Side-chain changes in an antibody Fv against PA0474

The target was the putative esterase PA0474 from Pseudomonas aeruginosa.

Target sequence: MMNVPEGFQPLFRSSPLLDLLGPFFCRQDAQRQLVVALRIDEKHCNHGGTAHGGLLSTLADVGLGYAMAFSREPPQPMVTVGLRLDFCGVARVGDWLEVHTRVDKLGQRMAFASARLHSGERLVASASGVFHLP

Starting Fv, with heavy chain (HC) and light chain (LC) each numbered sequentially: VH: QVQLVQSGAEVKKPGSSVKVSCKASGYTFSKSLISWVRQAPGQGLEYLGIIWIEYDVPNYNEKFKGRVTITADKSTSTAYMELSSLRSEDTAVYYCARMLQSGFYSEETEGVWGQGTMVTVSS VL: DVVMTQSPLSLPVTLGQPASISCRSSQSLRDILGGGFLYWFQQRPGQSPRRLIYEISKRSSGVPDRFSGSGSGTDFTLKISRVEAEDVGVYYCMQSDFQPFTFGQGTKLEIK

This is the structural model for those sequences.
Amino acid sequence: MMNVPEGFQPLFRSSPLLDLLGPFFCRQDAQRQLVVALRIDEKHCNHGGTAHGGLLSTLADVGLGYAMAFSREPPQPMVTVGLRLDFCGVARVGDWLEVHTRVDKLGQRMAFASARLHSGERLVASASGVFHLP
Amino acid sequence: QVQLVQSGAEVKKPGSSVKVSCKASGYTFSKSLISWVRQAPGQGLEYLGIIWIEYDVPNYNEKFKGRVTITADKSTSTAYMELSSLRSEDTAVYYCARMLQSGFYSEETEGVWGQGTMVTVSS
Amino acid sequence: DVVMTQSPLSLPVTLGQPASISCRSSQSLRDILGGGFLYWFQQRPGQSPRRLIYEISKRSSGVPDRFSGSGSGTDFTLKISRVEAEDVGVYYCMQSDFQPFTFGQGTKLEIK
Repeated sequence: MMNVPEGFQPLFRSSPLLDLLGPFFCRQDAQRQLVVALRIDEKHCNHGGTAHGGLLSTLADVGLGYAMAFSREPPQPMVTVGLRLDFCGVARVGDWLEVHTRVDKLGQRMAFASARLHSGERLVASASGVFHLP
Repeated sequence: QVQLVQSGAEVKKPGSSVKVSCKASGYTFSKSLISWVRQAPGQGLEYLGIIWIEYDVPNYNEKFKGRVTITADKSTSTAYMELSSLRSEDTAVYYCARMLQSGFYSEETEGVWGQGTMVTVSS
Repeated sequence: DVVMTQSPLSLPVTLGQPASISCRSSQSLRDILGGGFLYWFQQRPGQSPRRLIYEISKRSSGVPDRFSGSGSGTDFTLKISRVEAEDVGVYYCMQSDFQPFTFGQGTKLEIK
């Protein structure tokens, strides 16, 4: 039975990749930003039990994409142009990983955001993204 | 056909508990969400909570947190709502429902409500 | 909690005429959590509620096309293009963008 922290609910937004890697969870923070979360499981890890950098990159992309899409009313889907991660720590099976985002700039054709992936107070990755407004 | 069938009406004394059952049929129970909503006589609808059955994850309206417990039994396709420390203002019809649309690219999730369970709390 | 305020609370309508029900939220709704964030339900006399509209404007299966939903932000509307006798009942909006989910007070639609 998966232990899900209070306040989180399953992410209703799906895609074939998210279904494969899921289940993902979400909540809103005090600034009404979507927080996306994932319990790290064996399928997310390399053989040594640490989360694959590609998995962390996917989690960051999902979190940033939602943050950018919901920066407008009505929400506008966005296309990832660039994504950069610095891997600051490791995540292991059982870790509850949260993506917290900040919109840095919302231009006419381009949008810029950053994210922090953390488990509790421990920083696992720092990310930045550039998105195109179709 | 998708159905939610609830247990029968109950009369309870203040301070006691009630447990309402909600049996699902006609769809894959384990992949659904069941919400609980109540309606006091002559009043509107009030959300109690929800359970994501696949992961056994409940979420409760904070107004009822500590008094409400929502569970599901996948083997019998039955959801339960238990409300404790009953008061006269808890007198209401209690509904279970598949009321939410889930998924961005999914087909419409058919909305269905149970028939309701009258719970009367009187001294 | 997000407060959903419906107007009017009582709506007498002549058969065959249009009806319009307003729902206003105390916070802007943005479908941040997913899952259809703004709903309309109909409760006919003596019956359980029935979902009419999800995702602001999408009709549930079996709902006649005379029902339509619209709106954004904090202001949402349910319209019935031509009221029929079977439309008598109480209509509720509900938001699912914020926990807890909250309903409007209800609008009682009656035939004059």

All structures and binding effects here were computed rather than measured, and they may be mistaken.

Step 1 put methionine in place of HC Trp52 in CDR-H2 and histidine in place of LC Leu33 in CDR-L1. The tryptophan had rested on target Gln9, Pro10 and Phe12, and the leucine on target Gln9, Arg27 and Gln28. This was a far poorer predicted binder, so the starting design stayed. It could not be placed reliably on the target, perhaps because two hydrophobic supports were altered at once.

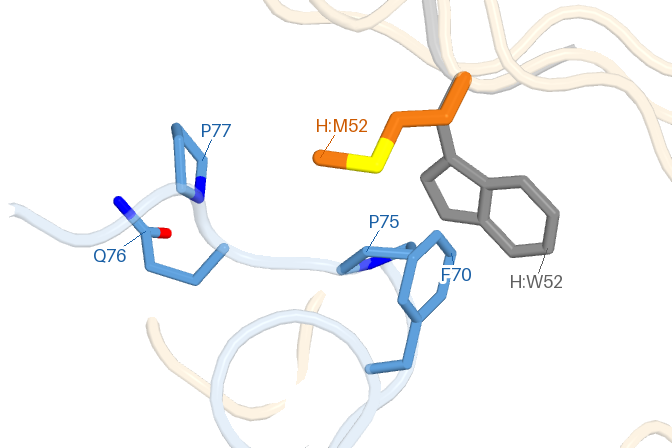
Methionine (orange) in place of HC Trp52 (gray, old binder overlaid on the new pose), with target Phe70, Pro75, Gln76 and Pro77 in blue. Each close-up shows one of several predicted models, with close polar atoms joined by dashes; the discussion ignores those that don't recur across predictions.

Step 2 tried asparagine in place of LC Arg30 in CDR-L1, which had hydrogen-bonded to the backbone of target Arg32 and Phe70. The result was a slightly better predicted binder and became the best design so far. The asparagine lay against target Pro75. Removing a positive charge near target Arg32 may have just outweighed the lost bonds.

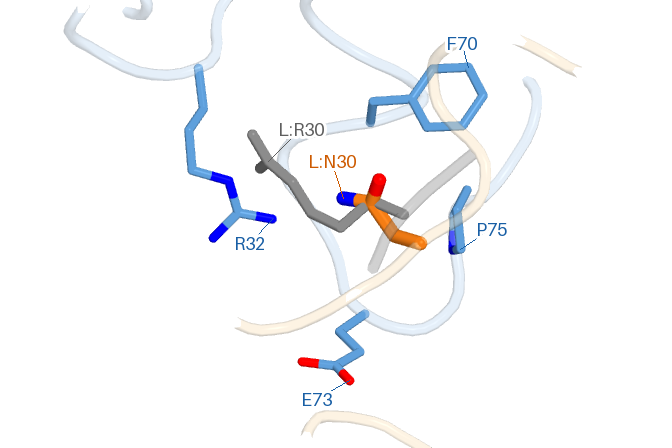
Asparagine in place of LC Arg30, with target Arg32, Phe70 and Pro75.

Step 3 combined arginine in place of HC Phe104 in CDR-H3 with glycine in place of LC Asp31 in CDR-L1. The phenylalanine had no consistent partner by then, while the aspartate held target Arg13 through a salt bridge and a backbone hydrogen bond. The pair made a better predicted binder and was kept. HC Arg104 formed a salt bridge with target Asp19, and LC Gly31 retained the backbone bond. Giving an idle position a complementary charge plausibly helped, though neither change was tested alone.

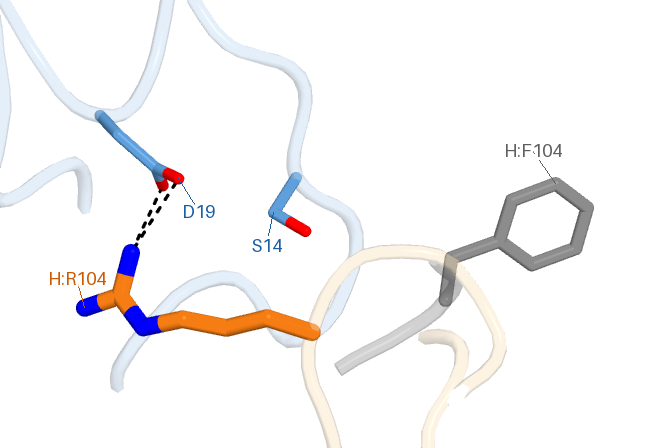
Arginine in place of HC Phe104, overlaid, with target Ser14 and Asp19.

Step 4 introduced isoleucine in place of HC Tyr55 in CDR-H2, asparagine in place of HC Arg104 and glutamine in place of LC Asp97 in CDR-L3. The tyrosine had touched target Pro10 and Pro23, the arginine target Asp19, and the aspartate target Gln28. A far poorer predicted binder resulted and was dropped. No dependable pose emerged. Losing ring-on-proline packing along with a salt bridge was one possible cause.

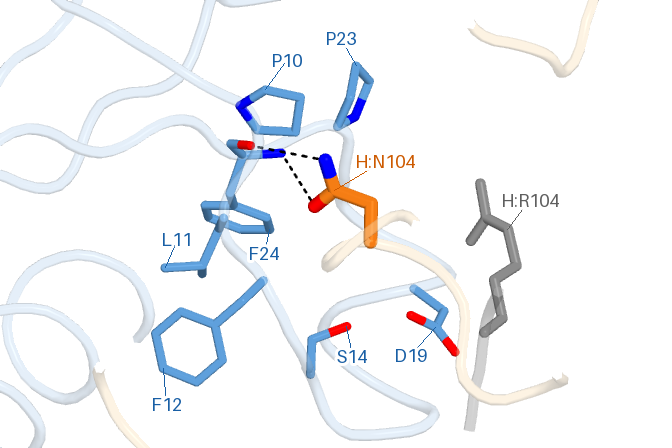
Asparagine in place of HC Arg104, overlaid, with target Phe12, Ser14 and Asp19.

Step 5 used threonine in place of HC Tyr55, tryptophan in place of LC Asn30 and tyrosine in place of LC Gly34. HC Tyr55 had covered the same two prolines, the asparagine now leaned on target Phe70, and the glycine grazed target Phe12 and Arg13. This too was a far poorer predicted binder and was discarded. Its placement was uncertain, but two large rings may have crowded CDR-L1 while CDR-H2 lost one.

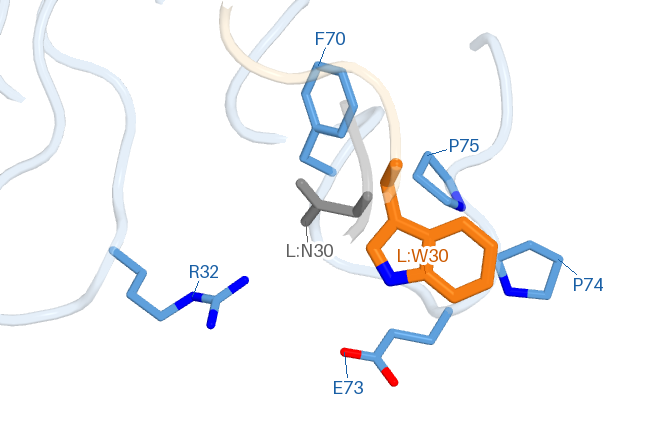
Tryptophan in place of LC Asn30, with target Arg32, Phe70 and Pro75.

Step 6 put tyrosine in place of HC Ser102, a CDR-H3 residue against target Phe12, and glutamate in place of LC Asp97, which had a backbone hydrogen bond with target Gln28. Predicted binding was about unchanged, and neither change was kept. Both contacts survived, and the glutamate added a salt bridge to target Arg32. CDR-H2 gained some contacts and lost others, leaving no clear explanation for why the extra bridge brought no benefit.

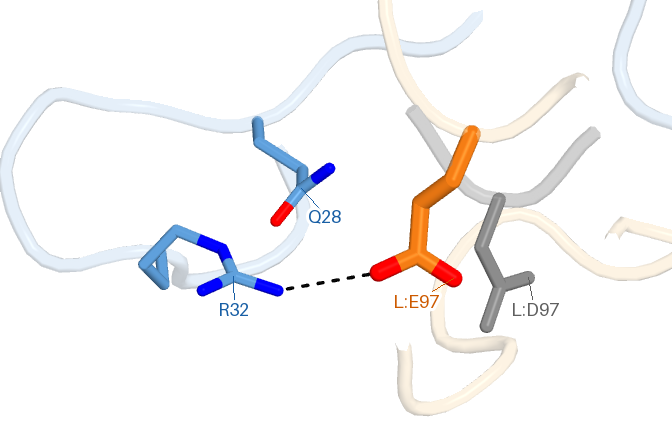
Glutamate in place of LC Asp97, with target Gln28 and Arg32.

Step 7 brought asparagine in place of HC Asp56, lysine in place of HC Gly103 and arginine in place of LC Asn30. The aspartate had touched target Met1, the glycine nothing consistently, and LC Asn30 target Phe70. Together they gave a better predicted binder, and all three were carried forward. HC Asn56 had no lasting contact, HC Lys103 only brushed target Phe12, and LC Arg30 regained its bonds to the backbone of target Arg32 and Phe70. HC Arg104 traded its salt bridge for a bond to the backbone of target Leu11. These mixed shifts did not single out a cause, but they showed that the small preference in step 2 was no rule against LC Arg30.

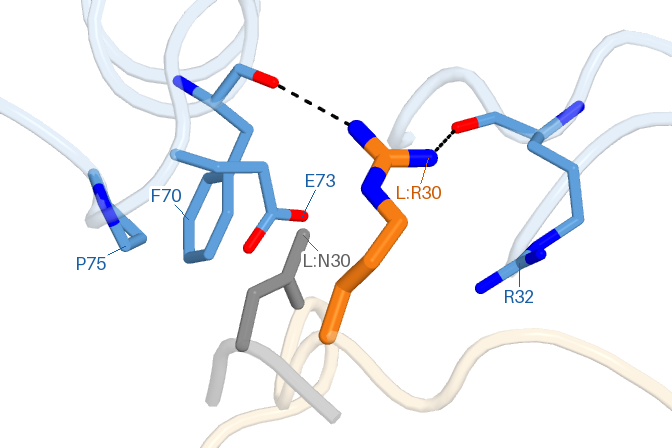
Arginine in place of LC Asn30, with target Arg32, Phe70 and Glu73.

Step 8 again tried tyrosine in place of HC Ser102 and glutamate in place of LC Asp97. In this background the serine lacked a stable contact, and the aspartate already reached both target Gln28 and Arg32. The variant was about as good a predicted binder as the best design so far, which stayed. The tyrosine only skimmed target Gln9 and the glutamate repeated the aspartate's bonds, so the larger side chains apparently added little.

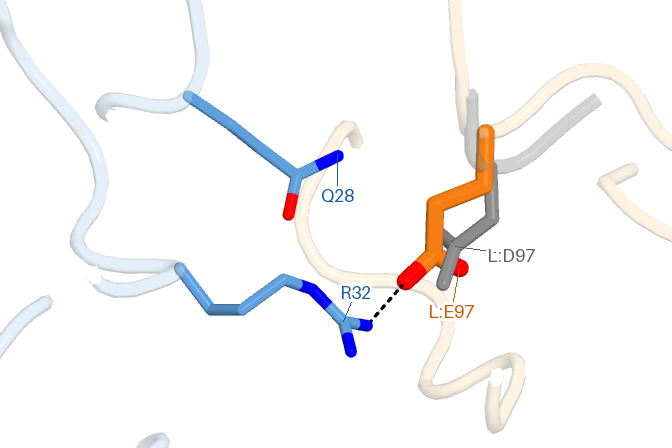
Glutamate in place of LC Asp97, beside target Gln28 and Arg32.

Step 9 changed CDR-H2, with isoleucine in place of HC Trp52 and valine in place of HC Asn59. The tryptophan had lain on target Gln9 and Pro10, and the asparagine had bonded to the backbone of target Phe8. This was a better predicted binder and became the best design so far. The pose shifted: HC Ile52 met target Pro10 and Phe25, HC Val59 met target Val4, HC Ile50 reached target Pro10, and HC Val57 moved onto target Met2 and Phe25. Compact, branched side chains probably let the loop settle more closely on this nonpolar patch.

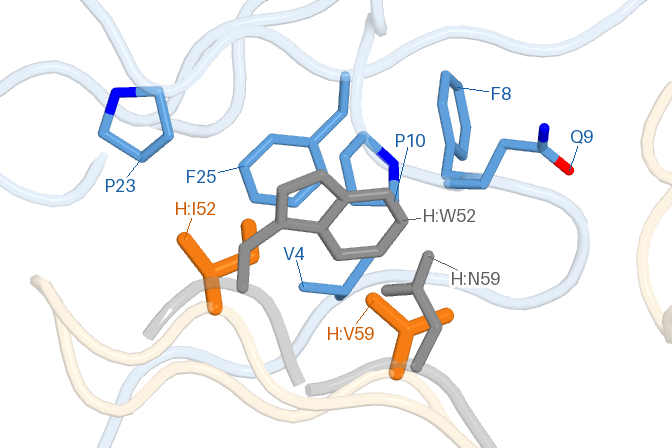
Isoleucine in place of HC Trp52 and valine in place of HC Asn59, overlaid, with target Val4, Phe8, Pro10 and Phe25.

Step 10 tested isoleucine in place of HC Leu33 in CDR-H1, valine in place of HC Ser102 and histidine in place of LC Phe98 in CDR-L3. Both HC residues had contacted target Phe12, and the phenylalanine target Gln28. The outcome was a poorer predicted binder, which was set aside. The HC replacements still met target Phe12, but the histidine made only glancing contact with target Gln9 and Gln28, and several CDR-H2 contacts from step 9 disappeared. Looser packing was a likely cause, though no single change could be blamed.

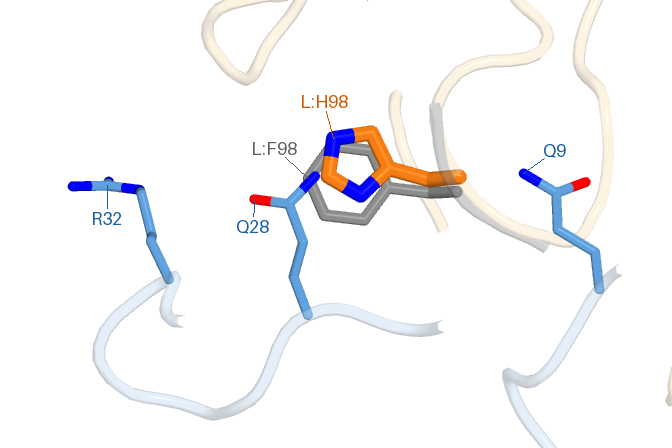
Histidine in place of LC Phe98, with target Gln9, Gln28 and Arg32.

Step 11 put threonine in place of HC Arg104, tyrosine in place of LC Ile32 and glutamine in place of LC Phe101. The arginine by now touched target Phe12 and Ser14 and again bridged to target Asp19. The isoleucine sat against target Gln28, Leu34 and Phe70, and the phenylalanine against target Gln9 and Phe12. The combination was a far poorer predicted binder and was dropped. The threonine bonded to target Arg13 and Ser14, and the tyrosine kept the isoleucine's packing partners while bonding to target Gln9, but the glutamine found no steady partner. The new hydrogen bonds apparently could not repay the loss of the salt bridge and much of the cover around target Phe12.

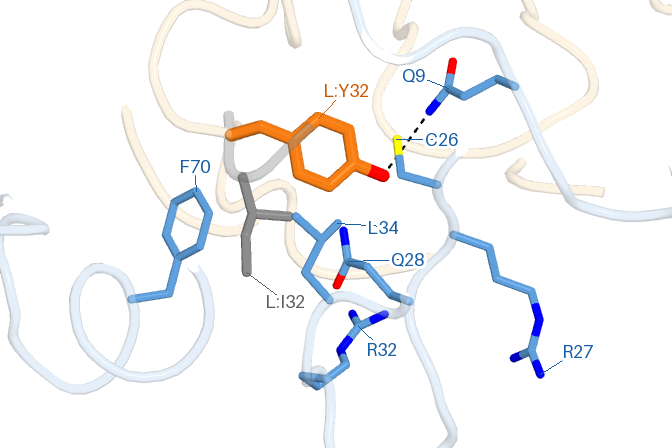
Tyrosine in place of LC Ile32, with target Gln9, Gln28, Leu34 and Phe70.

Step 12 paired proline in place of HC Tyr105, which had pressed on target Phe12, with aspartate in place of LC Gln99, which had touched target Gly7 and Gln9. It gave a poorer predicted binder and was not kept. The aspartate bonded to the backbone of target Gly7, but the proline made no lasting contact, and HC Ser102 and HC Arg104 also lost their packing against target Phe12. Proline restricts the backbone, so it may have reshaped CDR-H3 as well as removing an aromatic contact.

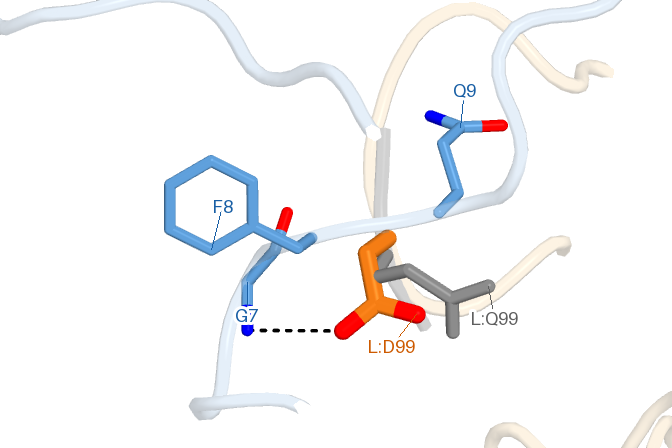
Aspartate in place of LC Gln99, with target Gly7, Phe8 and Gln9.

Step 13 tried tyrosine in place of HC Arg104, the partner of target Phe12, Ser14 and Asp19, and threonine in place of LC Ile32, the partner of target Gln28, Leu34 and Phe70. Predicted binding stayed roughly level, and the best design so far stood. The tyrosine touched the target only lightly, while the threonine hydrogen-bonded to target Gln28 and still met target Leu34. HC Tyr55 gained a bond to the backbone of target Asp19. These gains may have offset the missing salt bridge, which did not appear essential.

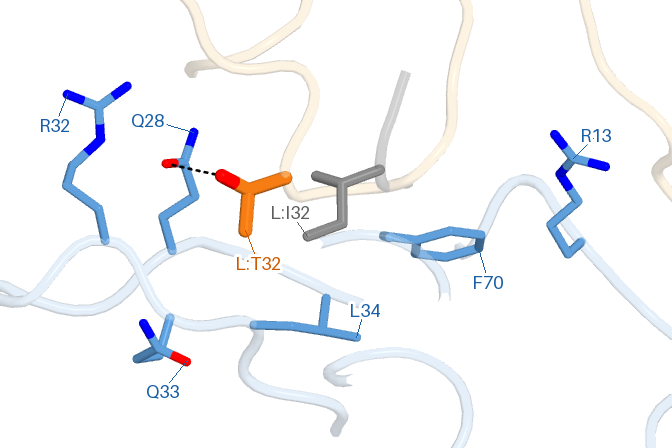
Threonine in place of LC Ile32, with target Gln28, Gln33, Leu34 and Phe70.

Step 14 made one change, tryptophan in place of HC Ile52, which had rested on target Pro10 and Phe25. That produced a poorer predicted binder, so isoleucine stayed. The tryptophan touched both residues and target Pro23 too, but HC Ile50 lost target Pro10, and HC Arg104 lost packing against target Ser14 and Asp19. The large ring seemingly made its contacts at the expense of other residues.

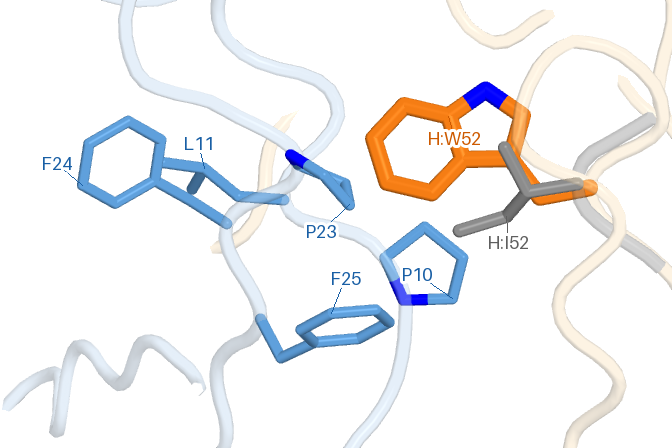
Tryptophan in place of HC Ile52, with target Pro10, Pro23 and Phe25.

Step 15 used phenylalanine in place of HC Ile52 and asparagine in place of HC Val59, which between them had covered target Pro10, Phe25 and Val4. This was also a poorer predicted binder and was not adopted. The pose shifted, with the phenylalanine on target Gln9 and Pro10 and the asparagine bonded to the backbone of target Phe8, much like the arrangement before step 9. That suggested the aliphatic pair suited this patch better than a ring plus a hydrogen bond.

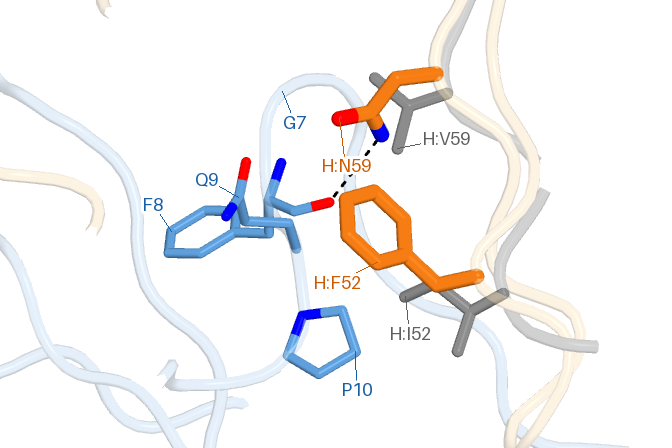
Phenylalanine in place of HC Ile52 and asparagine in place of HC Val59, overlaid, with target Phe8, Gln9 and Pro10.

The best design overall came from step 9 and was a far better predicted binder than the start. It differed by HC Ile52, HC Asn56, HC Val59, HC Lys103, HC Arg104 and LC Gly31.

Final sequence: VH: QVQLVQSGAEVKKPGSSVKVSCKASGYTFSKSLISWVRQAPGQGLEYLGIIIIEYNVPVYNEKFKGRVTITADKSTSTAYMELSSLRSEDTAVYYCARMLQSKRYSEETEGVWGQGTMVTVSS VL: DVVMTQSPLSLPVTLGQPASISCRSSQSLRGILGGGFLYWFQQRPGQSPRRLIYEISKRSSGVPDRFSGSGSGTDFTLKISRVEAEDVGVYYCMQSDFQPFTFGQGTKLEIK

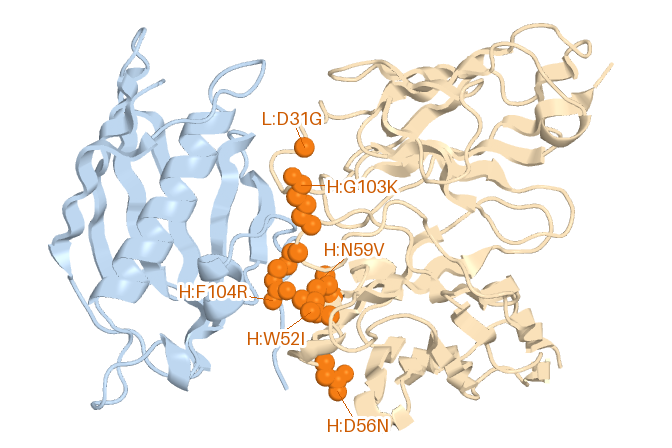
The final complex, with the target pale blue, the binder pale orange and side chains that differ from the start as orange spheres.

The predictions favored a binder that surrounded target Phe12, using HC Leu33, HC Leu100, HC Ser102, HC Arg104, HC Tyr105 and LC Phe101. Over target Met2, Val4, Pro10 and Phe25, they favored branched aliphatic side chains at HC positions 50, 52, 57 and 59, with the clearest evidence for isoleucine over tryptophan at HC position 52. Arginine at HC position 104 complemented target Asp19, and LC Ile32, LC Leu33 and LC Phe98 supplied nonpolar packing around target Gln28 and Leu34, although HC Tyr104 together with LC Thr32 did about as well. Either acidic residue appeared acceptable at LC position 97. The changes to avoid, all judged only in combinations, were new bulky rings in CDR-L1, proline at HC position 105, and the loss of HC Tyr55, LC Phe98 or LC Phe101.